# Side-chain chemistry at the interface of a minibinder and a DUF4332 protein

A protein surface that mixes loops with short stretches of helix poses an awkward problem for a binder. Exposed backbone groups need hydrogen-bond partners once water is displaced, flexible basic side chains invite ion pairs that solvent weakens, and the nonpolar groups between them must be covered without burying an unpaired charge. The site studied here, on a bacterial DUF4332 domain-containing protein, combined all of these features. All structures and binding effects described below were predicted by computation, and none is an experimental result.

Target sequence: MKSLTTLDSMNSIDLQKLEAIGITTPEALLDEGSSPQGRKAIAQTTGIDSNQILRWVNHVDLFRIKGVAGEYADLLEAAGVDTIPELAQRKPENLYQRLAAINEEKQLVRLMPTPSLVANWVEQAKQLPRKVVYS

Starting 94-residue minibinder: DIIMEMIKNRLRILLEKLKIVAKSGDKKALASVVHQSLQLIQYVLFETPPEKISPEMLQTIKESTKIIIENTEPDDFYNTLAEDFLEVAEEKMQ

In the starting model, binder helix 2 ran along the target segment from Arg110 to Leu117. Binder helix 4 and the loop before it faced the target's N-terminus, the stretch from Lys66 to Tyr72, and Arg110 and Leu111. Each variant was compared with the parent, meaning the best design up to that point. All substitutions refer to the binder.

## Helix 1 and the edges of the site

The variant I3L/I7L/A31D left predicted binding essentially unchanged. Binder positions 3 and 7 in helix 1, and position 31 in helix 2, had no lasting contact with the target before or after substitution. The leucines also preserved the size and nonpolar character of the isoleucines. The starting design remained the parent.

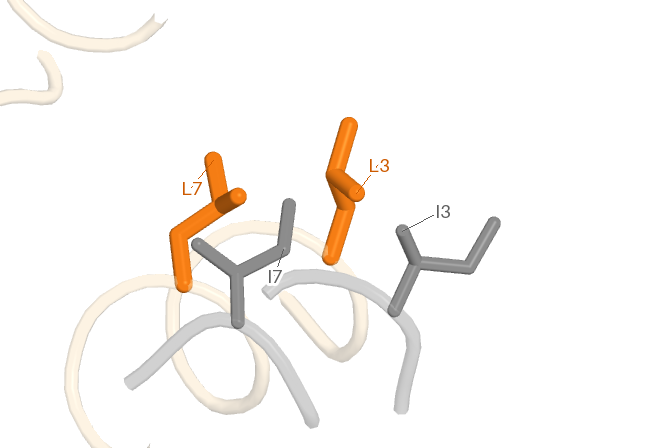
I3L and I7L, with no target residue near enough to draw; in the close-ups, old side chains are gray, new ones orange and target residues blue. These views use one predicted model apiece and draw its polar contacts as dashes; the discussion ignores those that don't recur across predictions.

E87D likewise made little difference to the modelled interaction. Binder Glu87, in helix 4, had formed a salt bridge with target Lys66, whereas the shorter aspartate merely rested against the lysine. This ion pair apparently contributed little, as is common for charges exposed to water.

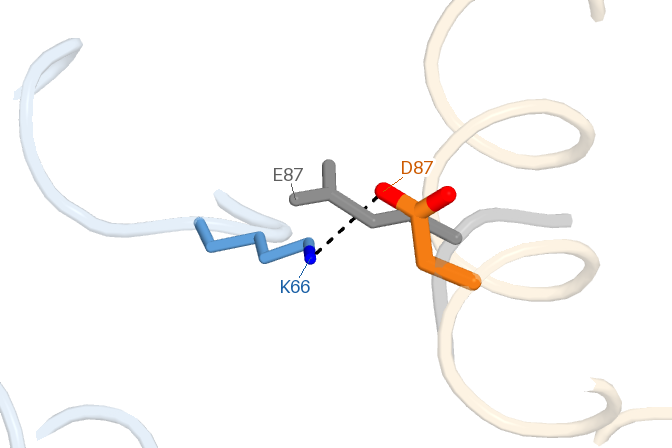
E87D beside target Lys66.

## Helix 2 and the neighbouring face of helix 4

With F46I, predicted binding was greatly reduced. Binder Phe46 had lain against target Leu117 while its backbone hydrogen-bonded to target Ser116. The isoleucine variant could not be placed reliably on the target, so its contacts are unknown. Hydrophobicity alone was evidently insufficient: a β-branched side chain may lack the reach and flat face of the ring, and is bulkier close to the backbone.

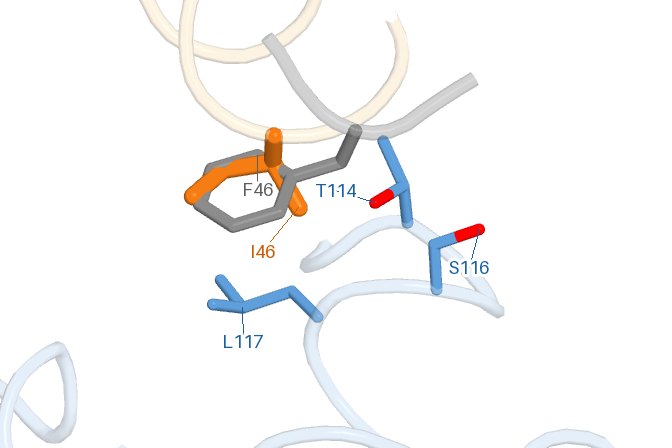
F46I with target Thr114, Ser116 and Leu117.

Q39L came out behind in the prediction. Both the original glutamine and the new leucine in helix 2 touched target Leu111, so the contacts did not explain the loss. A nonpolar neighbour on the target was no guarantee that a more nonpolar side chain would suit.

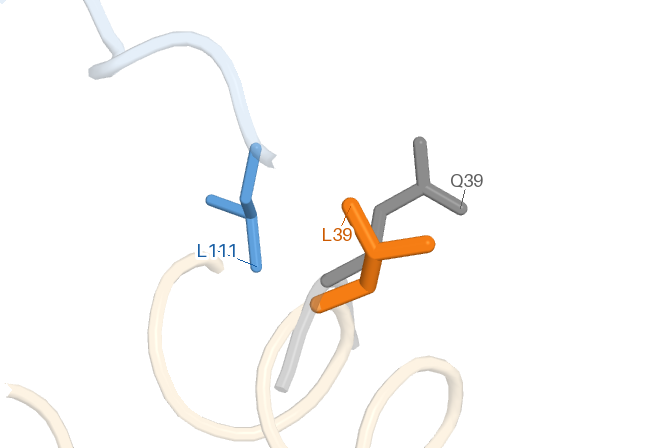
Q39L next to target Leu111.

The modelled interaction was weaker with L81A/E91K. Binder Leu81 had only grazed target Gly67, Tyr72 and Leu111, and alanine lost even that contact, while binder Phe77 no longer met target Ala69. Further along helix 4, the salt bridge from Glu91 to target Lys66 gave way to two positive charges in close proximity. Looser packing, repulsion or both could have been responsible.

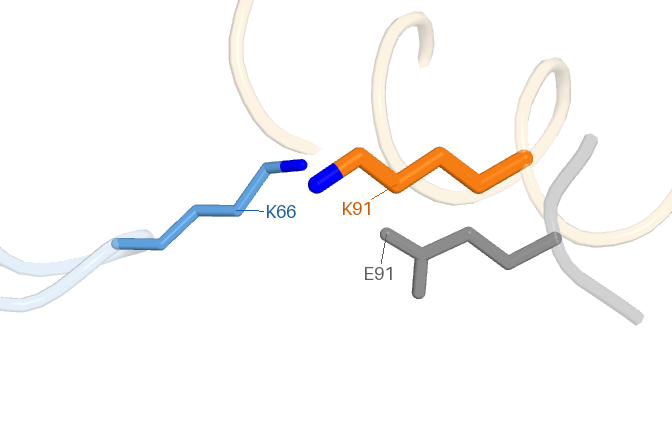
E91K near target Lys66.

H35A/E47D/E87S was also expected to hurt binding. Binder His35 had hydrogen-bonded to the backbone of target Arg110 and leaned on Leu111, and alanine did neither. Binder Asp47 kept hydrogen bonds to target Thr114 and Ser116, but lacked the glutamate's packing against Thr114 and its bond to the Ser116 backbone. The adjacent Phe46 exchanged its own backbone bond to Ser116 for packing against target Ser116 and Asn120. Binder Ser87 replaced the salt bridge to target Lys66 with a hydrogen bond. Since that bridge had already proved dispensable, the helix 2 substitutions were the likelier causes.

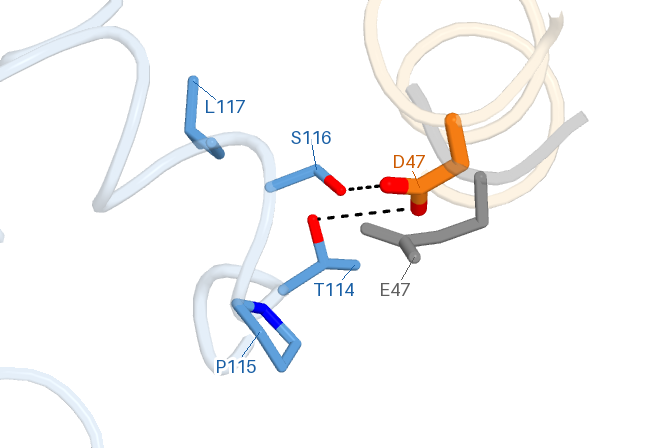
E47D with target Thr114, Pro115, Ser116 and Leu117.

For F46M/F77Y/L81F, predicted binding was reduced, and the arrangement of the complex was uncertain. The variant removed the binder's Phe46 ring from beside target Leu117 and added a hydroxyl to Phe77, which had nestled among target Ala69, Glu71, Tyr72, Arg110 and Leu111. It also enlarged the nearby residue 81. The loss agreed with a preference for phenylalanine at position 46, but crowding along helix 4 was equally plausible.

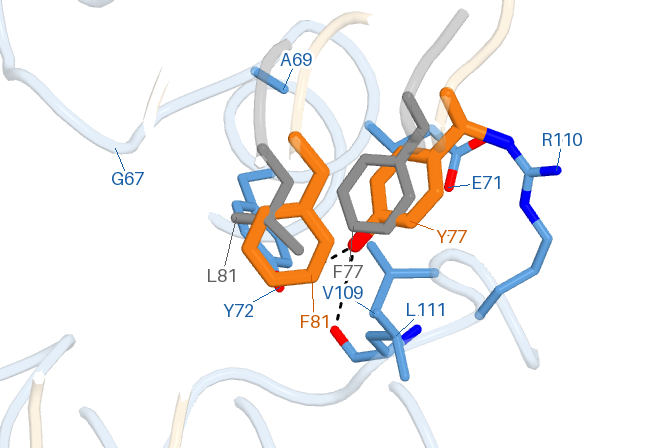
F77Y and L81F amid target Gly67, Ala69, Glu71, Tyr72, Val109, Arg110 and Leu111.

## Around the target's N-terminus, Thr114 and Arg110

T80W/E87W came out level with the parent in the prediction. Binder Trp80 retained the threonine's contacts with target Lys2 and Ala69 and extended to Phe63 and Gly70. Binder Trp87 lay along target Lys66, which lost its salt bridges to both positions 87 and 91. The backbone hydrogen bond between binder Pro74 and target Met1 also disappeared. Gains and losses may have cancelled, and the variant was not retained.

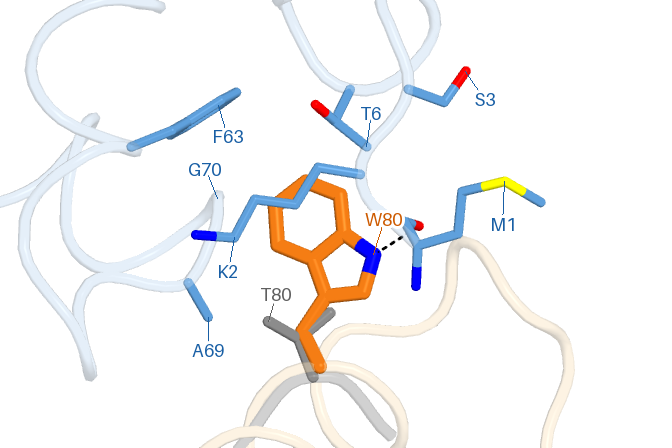
T80W with target Met1, Lys2, Ser3, Thr6, Phe63, Ala69 and Gly70.

E47L/E91K weakened the modelled interaction. Binder Leu47 still touched target Thr114 and Ser116, but could not accept the hydrogen bonds that the glutamate had received from them. Binder Lys91 lost the bridge to target Lys66 and this time made no persistent contact. Covering polar groups with hydrocarbon was a reasonable explanation, although the charge reversal may have contributed.

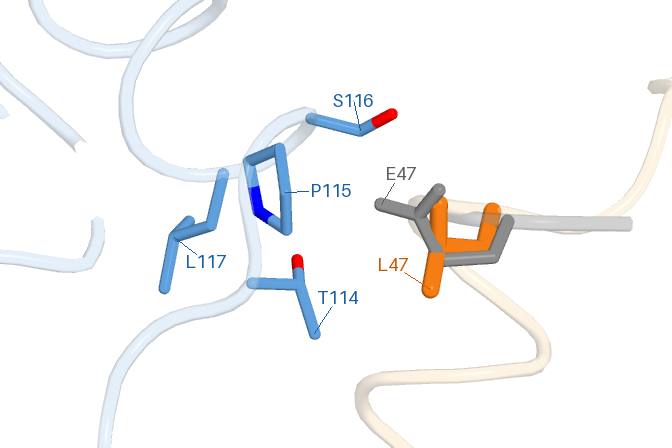
E47L against target Thr114, Pro115, Ser116 and Leu117.

Predicted binding was about the same after N79M. Binder Asn79 had only brushed target Met1, and the methionine found no stable partner. Binder Asp75 came to rest against target Ser3, while the Pro74 backbone bond to target Met1 was lost again. Contacts with the target's N-terminus seemed easy to exchange.

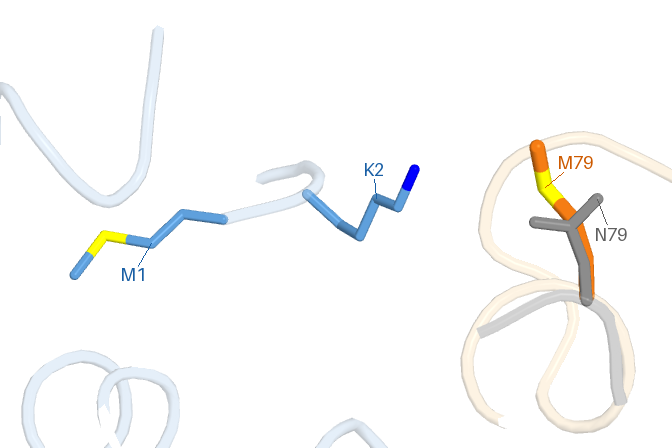
N79M near target Met1 and Lys2.

F77I/Y78R fell far behind in the prediction, and no trustworthy binding geometry emerged. Both of the binder's original rings had lain against target Arg110, with Phe77 also covering the surface around target Tyr72 and Leu111. Isoleucine may have fitted that surface poorly, and Arg78 would have brought a positive charge toward the target's arginine. The two effects could not be separated.

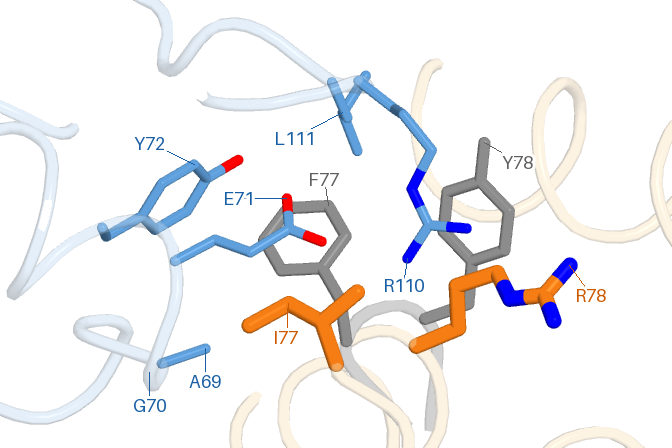
F77I and Y78R with target Ala69, Gly70, Glu71, Tyr72, Arg110 and Leu111.

D76E/E83L/E91Q had no clear effect on predicted binding. Binder Glu76 preserved the aspartate's salt bridge to target Arg110. Binder Leu83 gave up a marginal contact with target Met1, as did the Pro74 backbone its hydrogen bond, and binder Gln91 no longer engaged target Lys66. A neutral residue thus appeared acceptable at position 91, whereas both variants carrying lysine there had fallen behind.

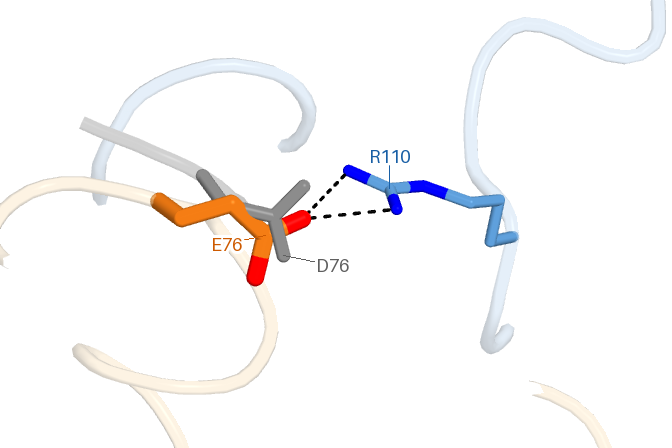
D76E beside target Arg110.

With F77Q, the modelled interaction was about as strong as the parent's. The glutamine lost most of the ring's packing, keeping that with target Glu71, but hydrogen-bonded to both the side chain and backbone of target Arg110. Binder Leu81 settled against target Tyr72, and the Pro74 bond to target Met1 was absent. Polar contacts could apparently compensate for the ring, an option that isoleucine had not offered. The starting design was still the parent.

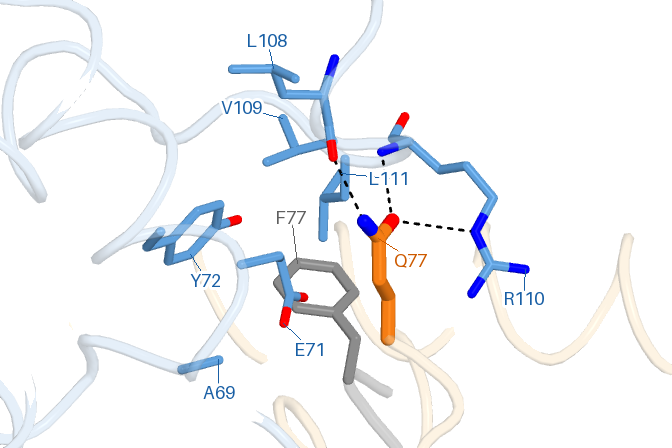
F77Q with target Ala69, Glu71, Tyr72, Leu108, Val109, Arg110 and Leu111.

## The middle of helix 4 and the target's Gly67 loop

E47H/L81Y sharply reduced predicted binding and left the binder's position unresolved. Histidine removed the carboxylate that had engaged target Thr114 and Ser116. Tyrosine introduced a large ring where binder Leu81 had approached target Gly67, Tyr72 and Leu111. Either could have been disruptive, and earlier variants that replaced Glu47 or enlarged residue 81 had also lost ground.

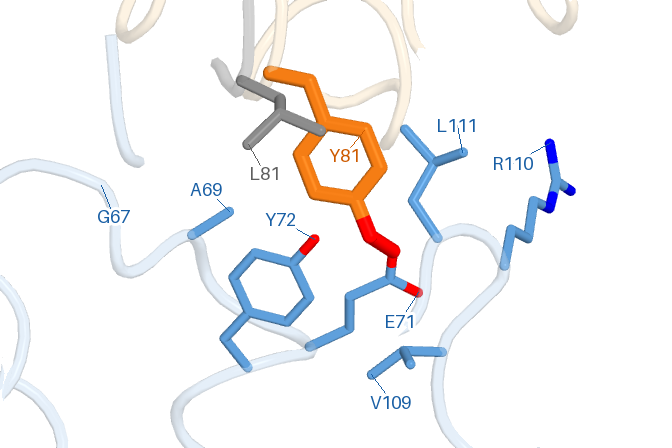
L81Y among target Gly67, Ala69, Glu71, Tyr72, Val109, Arg110 and Leu111.

L81P improved predicted binding and became the new parent. The proline itself only skimmed target Tyr72, but its neighbours shifted. Binder Thr80 gained contact with target Gly67, and binder Phe77 exchanged target Ala69 for Val109. The binder's Asp76 salt bridge to target Arg110 and its Pro74 bond to target Met1 were lost. Proline lacks the amide hydrogen needed for regular helical bonding and may have altered how helix 4 was seated, although the contacts gave no clear reason for the gain.

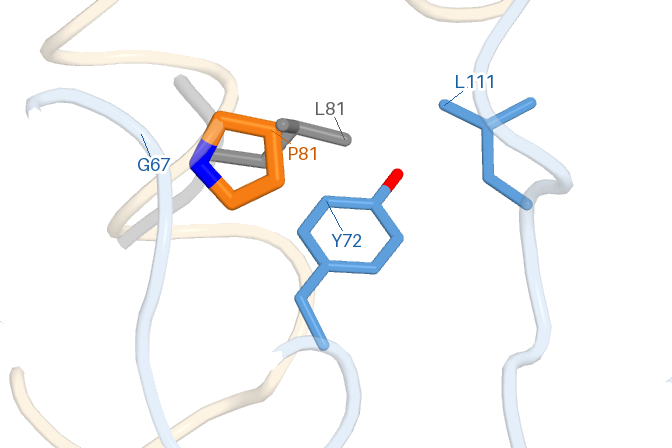
L81P with target Gly67, Tyr72 and Leu111.

P81L/D84F, made on this parent, came out far ahead in the prediction and replaced it. The restored leucine again grazed target Gly67, Tyr72 and Leu111, and binder Phe84 lay over target Lys66 and Gly67, where the aspartate had been. Binder Phe46 gained contact with target Ser116, Pro74 recovered its bond to target Met1, and Phe77 left target Val109.

Because the reversion left D84F as the only difference from the starting design, the advantage over that design could be assigned to Phe84. Glycine leaves the backbone accessible, and lysine has a long hydrocarbon stem. A flat ring could plausibly cover both without the cost of stripping water from a carboxylate.

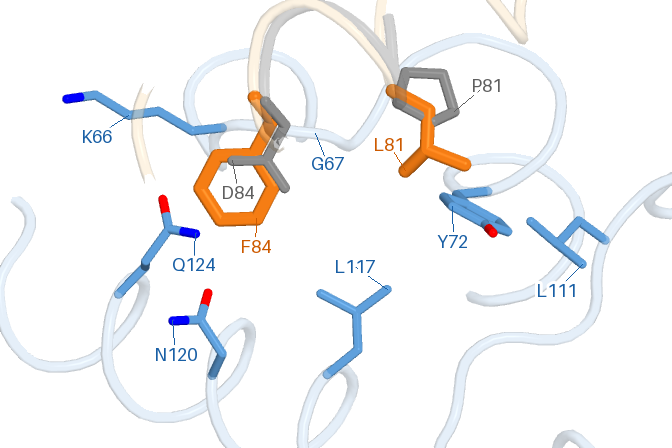
D84F and P81L with target Lys66, Gly67, Tyr72, Leu111, Leu117, Asn120 and Gln124.

## The rim near Arg110 and the loop before helix 4

Adding A31E to the Phe84 parent left predicted binding unchanged. The binder's alanine had made no sustained contact, whereas the glutamate reached target Arg110 and formed a salt bridge. This additional peripheral ion pair brought no evident benefit and was not carried forward.

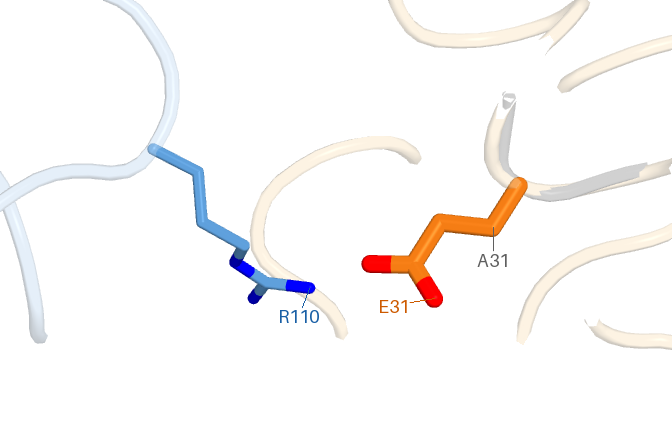
A31E beside target Arg110.

T60N/D76S was expected neither to help nor to hurt. Binder position 60, in helix 3, stayed clear of the target. Binder Ser76 lost the salt bridge to target Arg110, which was present in this parent, and Tyr78 lost contact with the same arginine. Binder Asp75 hydrogen-bonded to the backbones of target Met1 and Lys2 as the Pro74 bond disappeared. The loop appeared to have several comparable arrangements.

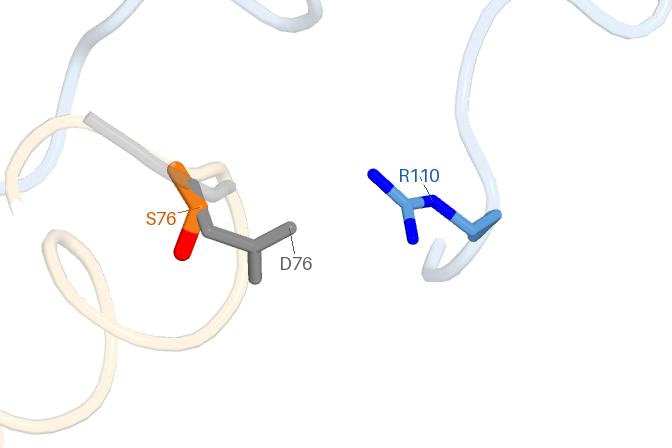
D76S near target Arg110.

K62Y/P74D/K92M strengthened the modelled interaction, and all three substitutions were kept. None of the new residues made lasting contact with the target, and Asp74 gave up the proline's packing and backbone bond with target Met1. Instead, binder Asp75 formed a salt bridge with target Arg110, Asp76 met target Lys2, and His35 regained its hydrogen bond to the Arg110 backbone. The loop may have been freed to rearrange. Removing two lysines and adding an aspartate also made the binder more negative, which could suit a site bearing basic residues. No single substitution could be credited.

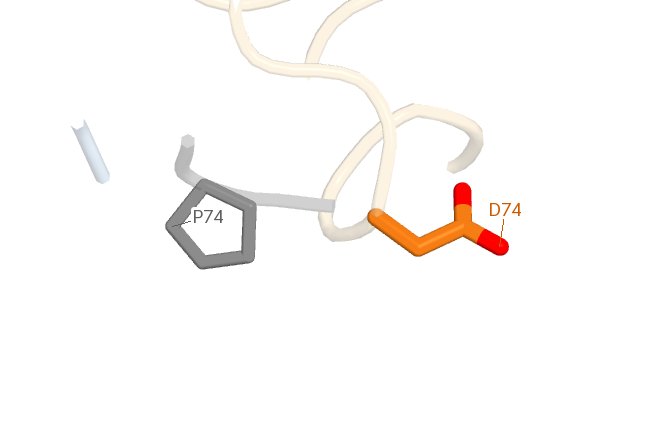
P74D, with the old binder laid onto the new pose and no target residue close enough to be drawn.

## What the site asks of a binder

The best design carried K62Y/P74D/D84F/K92M. It came out far ahead of the starting design in the prediction, with a confidently modelled interface.

Final sequence: DIIMEMIKNRLRILLEKLKIVAKSGDKKALASVVHQSLQLIQYVLFETPPEKISPEMLQTIYESTKIIIENTEDDDFYNTLAEFFLEVAEEMMQ

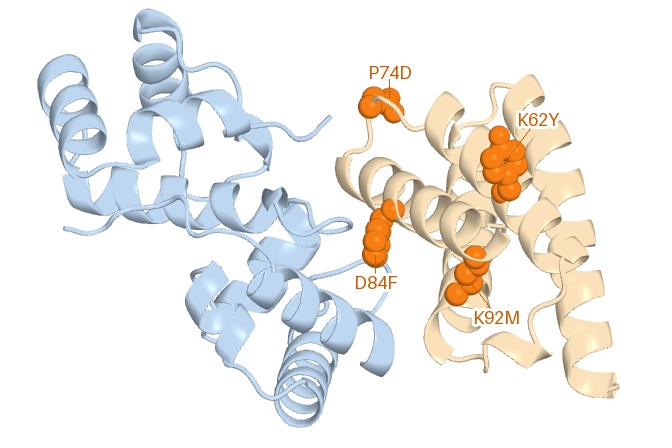
The whole final complex, with the target pale blue, the binder pale orange and side chains that differ from the start as orange spheres.

The predictions favored phenylalanine at binder positions 46 and 84. In the final model, both rings touched target Leu117 and Asn120, with Phe46 also meeting Ser116 and Phe84 covering Lys66 and Gly67. Helix 2 supplied the main polar contacts: His35 to the target's Arg110 backbone, Gln42 to its Met112 and Thr114 backbone, and Glu47 to its Thr114 and Ser116. Gln42 was never varied, and support for His35 and Glu47 came only from combined substitutions.

Near target Leu111, the predictions preferred glutamine to leucine at binder position 39 and accepted either phenylalanine or glutamine at 77. Position 81 accommodated leucine or proline, with proline ahead in the starting background but untested alongside Phe84. Individual salt bridges to target Lys66 and Arg110 could be added or removed with little predicted effect, although the more negative final design was favored.

The clearest substitutions to avoid were F46I and Q39L. Less directly, the predictions argued against replacing Glu47, removing the rings at 77 and 78 together, putting alanine or an aromatic residue at 81, and placing lysine at 91, near target Lys66.